The binder, an antibody Fv, covers a patch of β-strands and adjoining loops on a FimD/PapC C-terminal domain-containing protein from Gammaproteobacteria. The patch mixes aromatic and aliphatic side chains with some acidic ones.

Target: MLAASITLIDAQHQELPLGSQVRHEQSGALAVVGWDGLVYLENLAAHNTLQVSVGDGQTCQATFELDTTQAQVPLIGPLVCQ

Starting design: VH: QVQLKESGPDLVQPSQTLSLTCTVSGFSFTDSASHWVRQPPGKGLEWVGTLRYEDKKTYNSALKSRLSISRDTSKNQVFLKLSSLETEDTAMYYCTRDSVRDHVFNAMQYWGQGTSVTVSS VL: DIQMTQTTSSLSASLGDRVTFSCRASQDIRYFLNWYQQKPDGTVKLLIFYADTLASGVPSRFSGSGSGTDYSLTIANLEQEDFATYFCQQGYSKLLTFGSGTKLEIK

In silico complex, binder last:
């Protein structure tokens, strides 16, 4: 099982709103944007897509690769959600 | 497993500076926040301040002018300095940390046992 | 600063009871509400984070609920080890604040 903390920012390089909803496309896992733009997710894959709902019907996407051999939970990012 | 241990003087005088050290084991500093929380005798928990990744700091508004929180990652230590001490600063002082997961929520997963500080002439 | 109010300073209950602790925030904190247990010896343990998520190793008899400004912690089937003081804490603001605590005493 793979996990990571991910830092998300918007196209203006601002932290996403606290409480923005995050869906991991590959697993269906759900999370929320917390402090410092951080999202924590488990059940990740080598290739990952995050679908983010920032409110008011606005959405964005971010993608990242994950090393499947890691021993510790990595910090990924900042990733631009667009 | 993560362990936290507070150390420092147990008796200090008014107007002096309190210096406390939190020694952290089993944990990387780069991904988590460290907090200081205090509890005056017979009272509730009071947040003192937070040190976040990239050395971002937030301090309790009432203490901000007298407070400094810093770290030495090479020694896995977090420091609290509180200047111009008053008798009202007498309290049990805890260092705490979030886990990677609860950092998102500013939740404090790991707590030290606390160290008692008395500010008295 | 966001103020956290626990209006009840102490509760009395018997073993096996169900008790509920209340916590109110001075503004909407969007589920960023955490609960802690402090034993009489001063040790502190995280119970619930993000309003209703159980922390690792915490028994399922503990649960959290609430939204907006009003949050609750419930303990079902009270056990001897549950007699302690319970604090809420908001994590929504950079300036963290605790409630004043509610002490659970054996009746």
């Amino acid at each position: 099982m793979l996990a990571a903390s991910i830092t998300l920012i918007d196209a203006q390089h601002q932290e996403l709103p606290l409480g923005s909803q995050v869906r991991h496309e590959q697993s269906g896992a759900l999370a929320v944007v917390g402090w410092d733009g951080l999202v924590y997710l488990e059940n990740l894959a080598a290739h990952n897509t995050l679908q983010v709902s920032v409110g008011d019907g606005q959405t964005c996407q971010a993608t990242f690769e994950l090393d499947t051999t890691q021993a510790q939970v990595p910090l990924i990012g900042p990733l631009v959600c667009q | 497993q993560v362990q936290l241990k507070e150390s420092g003087p147990d008796l200090v005088q008014p107007s002096q500076t309190l210096s406390l050290t939190c020694t952290v084991s089993g944990f990387s500093f780069t991904d988590s926040a460290s907090h200081w929380v205090r509890q005056p005798p017979g009272k509730g928990l009071e947040w003192v301040g937070t040190l976040r990744y990239e050395d971002k700091k937030t301090y309790n508004s009432a203490l901000k002018s007298r407070l400094s929180i810093s770290r030495d990652t090479s020694k896995n230590q977090v420091f609290l300095k509180l200047s111009s001490l008053e008798t009202e600063d007498t309290a049990m002082y805890y260092c705490t940390r979030d886990s990677v997961r609860d950092h998102v929520f500013n939740a404090m997963q790991y707590w030290g046992q606390g160290t008692s500080v008395t500010v008295s002439s | 600063d966001i103020q956290m109010t626990q209006t009840t300073s102490s509760l009395s209950a018997s073993l096996g009871d169900r008790v509920t602790f209340s916590c109110r925030a001075s503004q909407d904190i969007r589920y960023f509400l955490n609960w802690y247990q402090q034993k009489p010896d001063g040790t502190v343990k995280l119970l619930i984070f993000y309003a209703d998520t159980l922390a690792s190793g915490v028994p399922s008899r503990f649960s959290g609920s609430g939204s907006g400004t009003d949050y609750s912690l419930t303990i079902a089937n009270l056990e001897q080890e549950d007699f302690a003081t319970y604090f809420c804490q908001q994590g929504y603001s950079k300036l963290l604040t605790f409630g004043s605590g509610t002490k659970l005493e054996i009746k």

Every structure and binding outcome here comes from computation rather than measurement. H: and L: mark the binder's heavy and light chains, numbered sequentially rather than by an antibody scheme; unprefixed residues are the target's. Each design is compared with the template, the best design so far.

At the start, CDR-H3 lies across V32, G34, L38, V39 and Y40, and H:R52 forms a salt bridge with D36. The light chain meets L18, V32 and W35.

True or false: combining H:V104->R, L:Y50->L and L:S93->N weakens predicted binding.

Result: False; predicted binding barely shifts. In CDR-H3, arginine keeps valine's packing on G34, L38 and V39 and its backbone hydrogen bond with W35, and also reaches Y40. L:L50 loses the tyrosine's contact with V32, while L:93 still only grazes W35. Gains and losses may cancel, and the template stays.

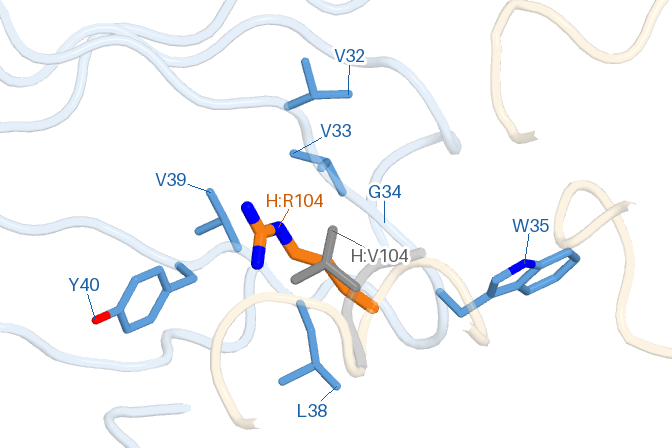
H:V104->R beside the target's G34, W35, L38, V39 and Y40, with the old side chain gray, the new one orange and target residues blue. These views use one predicted model apiece and draw its polar contacts as dashes; a bond that most other predictions lack is treated as absent in the text.

Which bin does the prediction put H:V104->E in: stronger binder, weaker binder, or no change?

Result: No change. Glutamate preserves the same packing and backbone bond, and adds a hydrogen bond to the backbone of Y40. Either charge is tolerated here, perhaps because a main-chain bond depends little on the side chain. The template keeps valine.

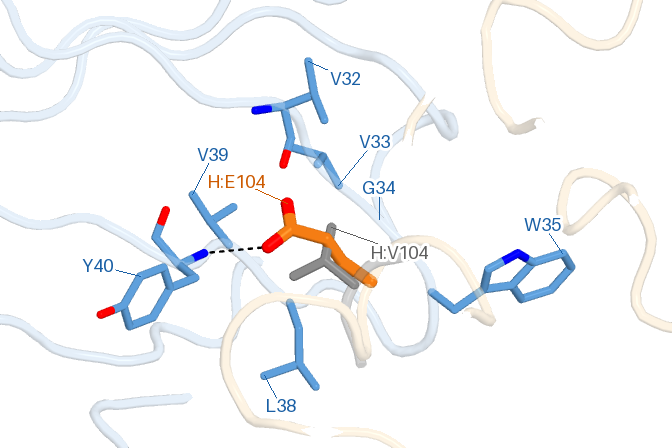
H:V104->E with G34, W35, L38, V39 and Y40.

Is modelled complex formation favored or disfavored by L:R30->H?

Result: Neither. This CDR-L1 arginine only brushes L18 and G19, and histidine makes no lasting contact, so there seems little to lose. The template is unchanged.

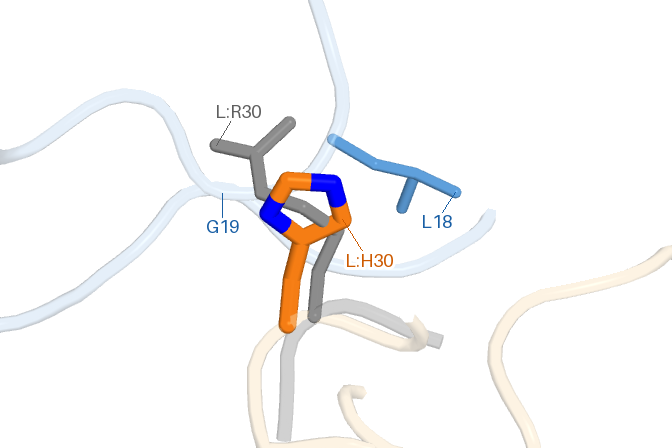
L:R30->H near L18 and G19.

What is the predicted binding verdict on H:N106->Q?

Result: Favorable, with stronger binding predicted. Asparagine at this CDR-H3 position hardly reaches W35, whereas glutamine packs against it. The extra methylene probably supplies the reach needed to meet the indole ring. H:K56 also gains a salt bridge with E15. This design becomes the template.

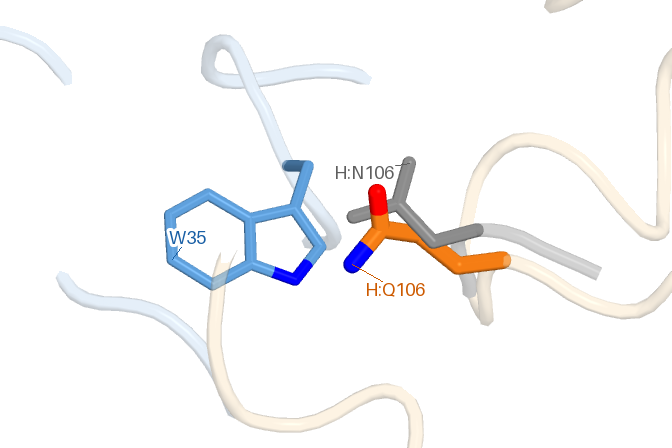
H:N106->Q beside W35.

Is the joint effect of H:K56->Y and L:G91->L on computed affinity positive, negative, or null?

Result: Negative. In CDR-H2, tyrosine gives up lysine's salt bridges with E15 and D36 and finds no stable partner. In CDR-L3, leucine retains glycine's backbone hydrogen bond to W35. Elsewhere, L:K94 pairs with D36 and H:H103 leaves L38. Lost charge pairing or added bulk could be responsible; neither mutation is isolated, and both are dropped.

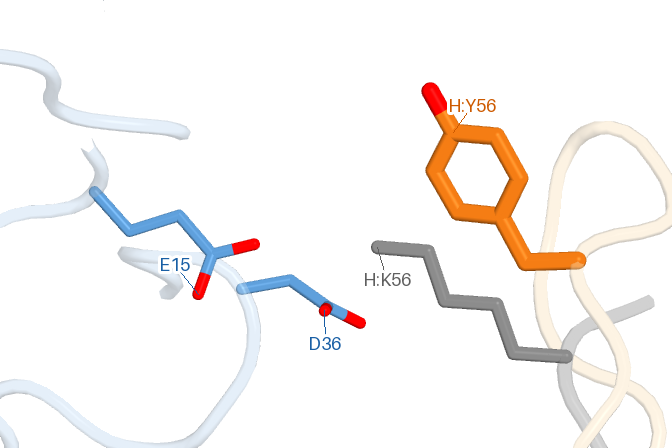
H:K56->Y near E15 and D36.

Could you tell me whether L:Y92->M gains or loses predicted affinity relative to the template?

Result: Neither gain nor loss. Methionine packs on L18 as the CDR-L3 tyrosine does, suggesting that this contact needs nonpolar surface more than a ring. The template keeps tyrosine.

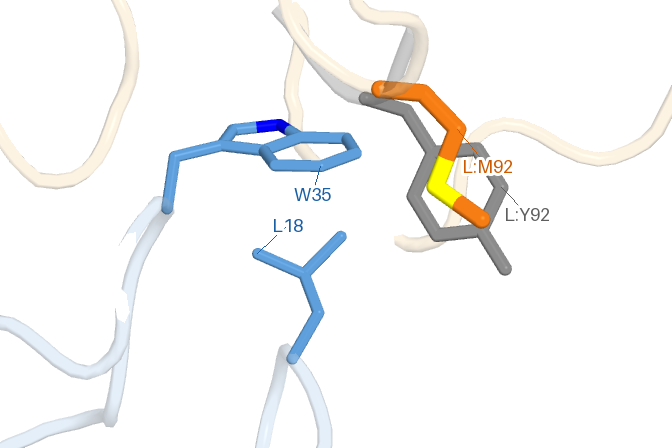
L:Y92->M with L18 and W35.

True or false: H:R101->P makes a weaker binder in the prediction.

Result: False; computed binding hardly moves. Proline takes over arginine's packing on Y40, and L:Y92 gains a backbone hydrogen bond to W35. The positive charge at this CDR-H3 site appears dispensable. The template stays.

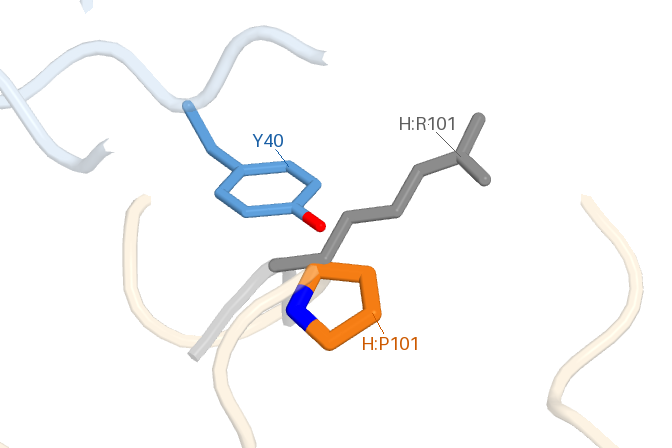
H:R101->P against Y40.

Sort H:Y53->N by its predicted outcome: stronger binder, weaker binder, or no change.

Result: Weaker binder. The CDR-H2 tyrosine rests on D36, L38 and L75, but asparagine holds none of these contacts, and the H:K56 bridge to E15 also disappears. A short polar side chain is probably a poor cover for the two leucines. Tyrosine is retained.

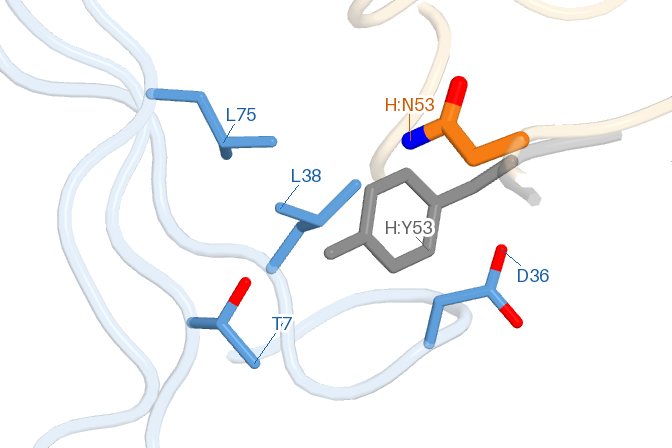
H:Y53->N with T7, D36, L38 and L75.

Does L:F32->W favor or disfavor complex formation in the model?

Result: It favors it. Phenylalanine in CDR-L1 packs on L18 and G19; tryptophan keeps both and extends to V32. The larger ring plausibly covers more of this nonpolar surface. L:Y92 also gains a backbone hydrogen bond to W35. This is the new template.

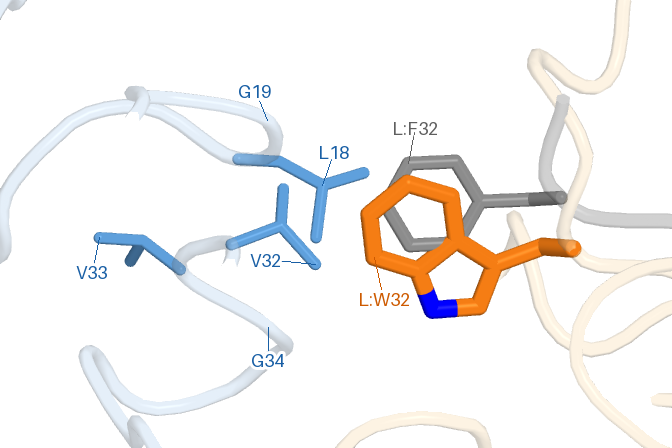
L:F32->W with L18, G19, V32, V33 and G34.

What is the computed verdict on H:D31->I, H:E54->G and H:R101->E together?

Result: Favorable; predicted binding strengthens. In CDR-H1, aspartate only skims V73 and L75, while isoleucine packs on L38. H:54 has no persistent contact before or after, and H:E101 still rests on Y40.

The binder also shifts on the target. H:F29 meets V73, H:Y53 meets T7, and H:H103 moves from L38 to Y40, while H:V104 leaves V39 and H:F105 leaves V32. Replacing a charge beside hydrophobic residues may help, but no single mutation can take the credit. All three enter the template.

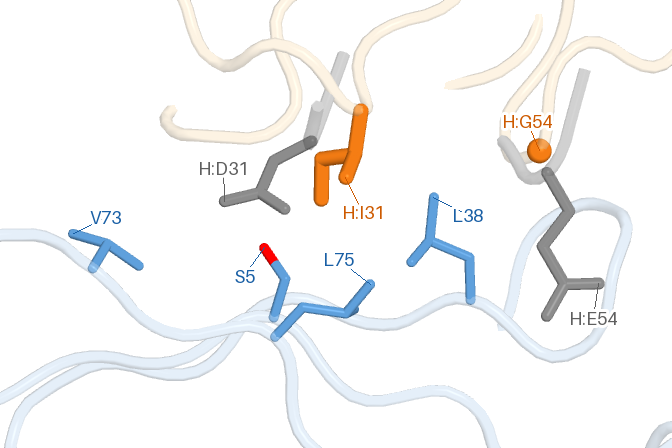
H:D31->I and H:E54->G with S5, L38, V73 and L75.

Does H:K56->R have a positive, negative, or null effect on predicted affinity?

Result: Null. Arginine preserves the salt bridges with E15 and D36 and adds packing on D36, while H:I31 reaches L75. Either cation seems to suit this acidic pair. The template keeps lysine.

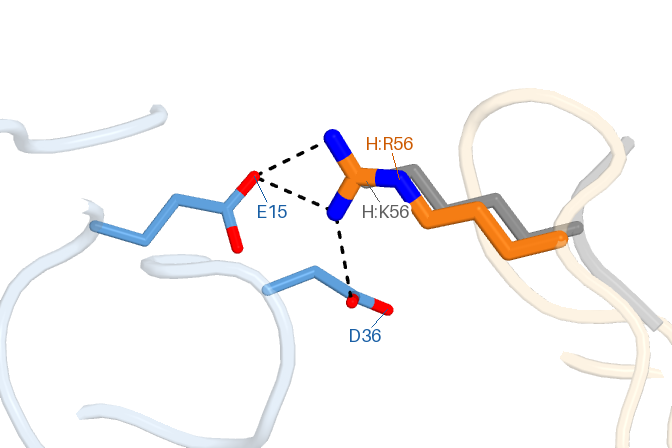
H:K56->R with E15 and D36.

Would you say whether L:Y50->T with L:L96->F is expected to gain or lose affinity against the template?

Result: It loses predicted affinity. Threonine in CDR-L2 gives up the contact with V32, and L:96 in CDR-L3 stays off the target with either side chain. H:F105 loses G34, although H:I31 gains L75. The earlier design containing L:Y50->L lost the V32 contact without a net penalty, so that loss alone is an uncertain explanation; the bulkier L:F96 might disturb neighboring loops. Both mutations are dropped.

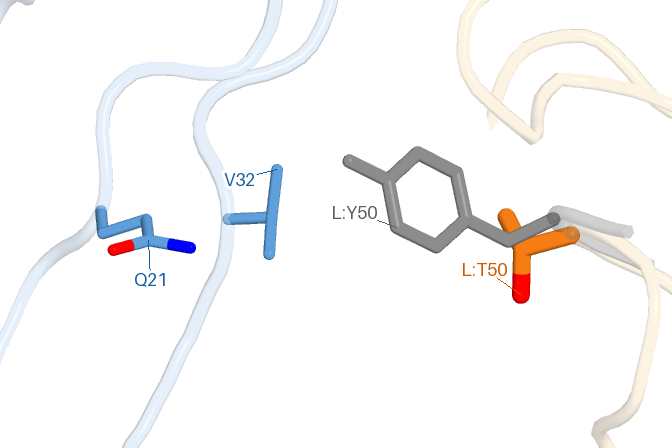
L:Y50->T near Q21 and V32.

True or false: H:R52->Y lowers predicted binding strength.

Result: True, and by a large margin. The CDR-H2 arginine's salt bridge with D36 gives way to a tyrosine that just brushes W35 and D36. H:Q106 loses its hydrogen bond to the W35 backbone and L:Y92 leaves L18, though L:W32 gains contact with G19. The charge pair likely anchors the surrounding interface. Arginine stays.

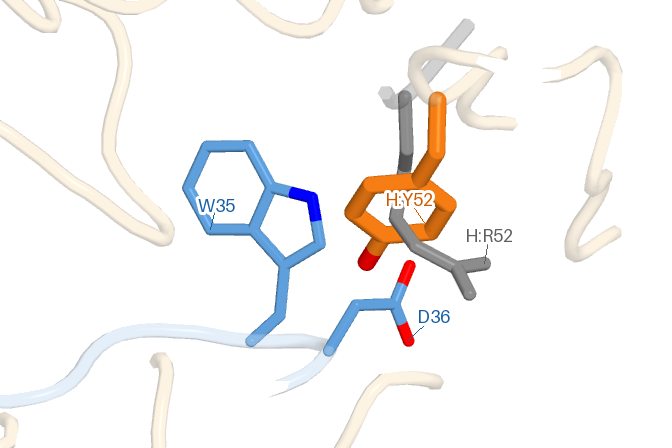
H:R52->Y with W35 and D36.

Where does the prediction place L:R30->S with L:S93->H: stronger binder, weaker binder, or no change?

Result: No change. L:30 makes no consistent contact with either side chain, and L:93 remains at the fringe of W35. Both appear peripheral, and the template is unchanged.

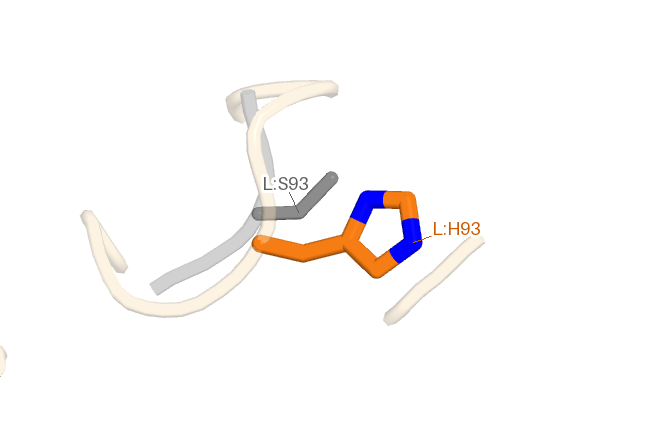
L:S93->H, with no target residue close enough to be drawn.

Is predicted complex formation favored or disfavored by H:Y53->I together with H:K56->I?

Result: Neither. H:I53 trades tyrosine's contacts with T7 and L75 for L38, so unlike asparagine it still packs on the target. H:I56 loses the salt bridges with E15 and D36 and only grazes D36. Those bridges may be expendable, or the new packing may offset their loss. The template stays.

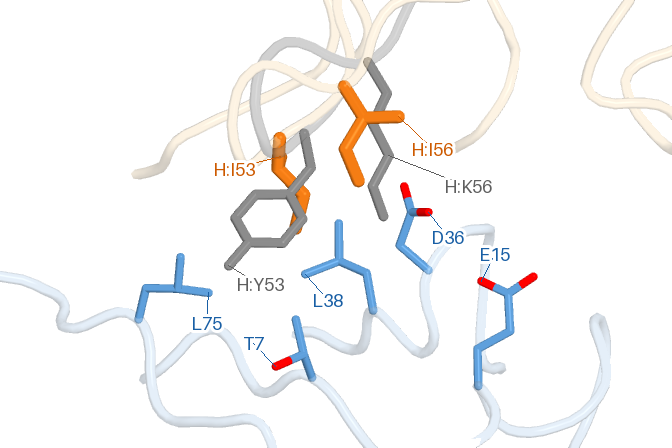
H:Y53->I and H:K56->I with T7, E15, D36, L38 and L75.

What binding verdict does the model give H:I31->V combined with H:Y53->F?

Result: Favorable, with tighter binding predicted. Valine keeps L38 and adds L75, while phenylalanine keeps T7 and L75 and adds D36. Removing a methyl group and a hydroxyl may let these side chains settle closer, though their contributions cannot be separated. Both are carried forward.

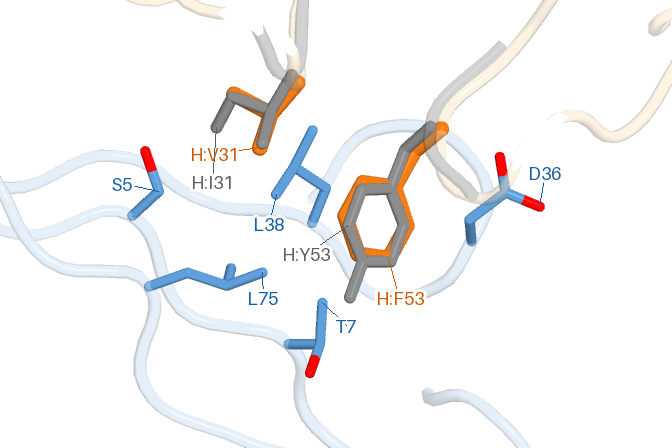
H:Y53->F and H:I31->V with S5, T7, D36, L38 and L75.

This design is the best overall. It carries H:D31->V, H:Y53->F, H:E54->G, H:R101->E, H:N106->Q and L:F32->W, has a confidently modelled interface, and is predicted to bind far better than the starting design.

Final design: VH: QVQLKESGPDLVQPSQTLSLTCTVSGFSFTVSASHWVRQPPGKGLEWVGTLRFGDKKTYNSALKSRLSISRDTSKNQVFLKLSSLETEDTAMYYCTRDSVEDHVFQAMQYWGQGTSVTVSS VL: DIQMTQTTSSLSASLGDRVTFSCRASQDIRYWLNWYQQKPDGTVKLLIFYADTLASGVPSRFSGSGSGTDYSLTIANLEQEDFATYFCQQGYSKLLTFGSGTKLEIK

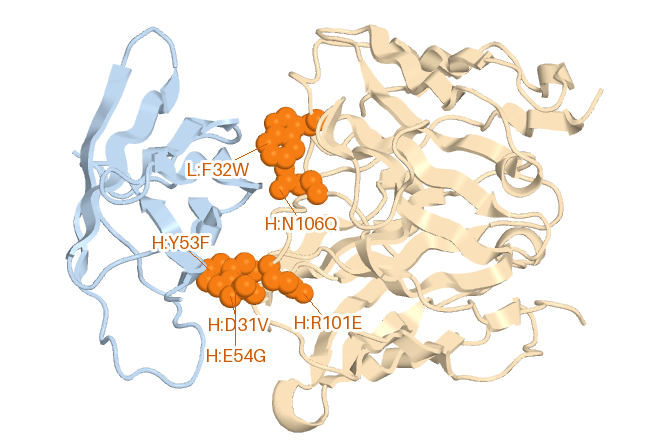
The whole final complex, with the target pale blue, the binder pale orange and side chains that differ from the start as orange spheres.

For this target, the predictions favor a charged anchor surrounded by close nonpolar packing. D36 wants arginine at H:52. Lysine or arginine at H:56 can pair with E15 and D36, but appears less essential. W35 suits glutamine at H:106, long enough to pack on it and able to hydrogen-bond to its backbone, with L:K94 lying alongside.

The surface around L38 and L75 favors hydrophobic residues at H:31 and H:53, best as valine with phenylalanine. L18 and V32 favor tryptophan at L:32, flanked by tyrosine or methionine at L:92 and tyrosine at L:50. H:F29, H:V100, H:E101 and H:H103 cover Y40, and H:F105 covers G34, L38 and V39. H:101, H:104, L:30 and L:93 tolerate varied side chains.

The predictions argue most strongly against trading the H:52 arginine for tyrosine. They also disfavor a short polar residue at H:53, and the combinations H:K56->Y with L:G91->L and L:Y50->T with L:L96->F.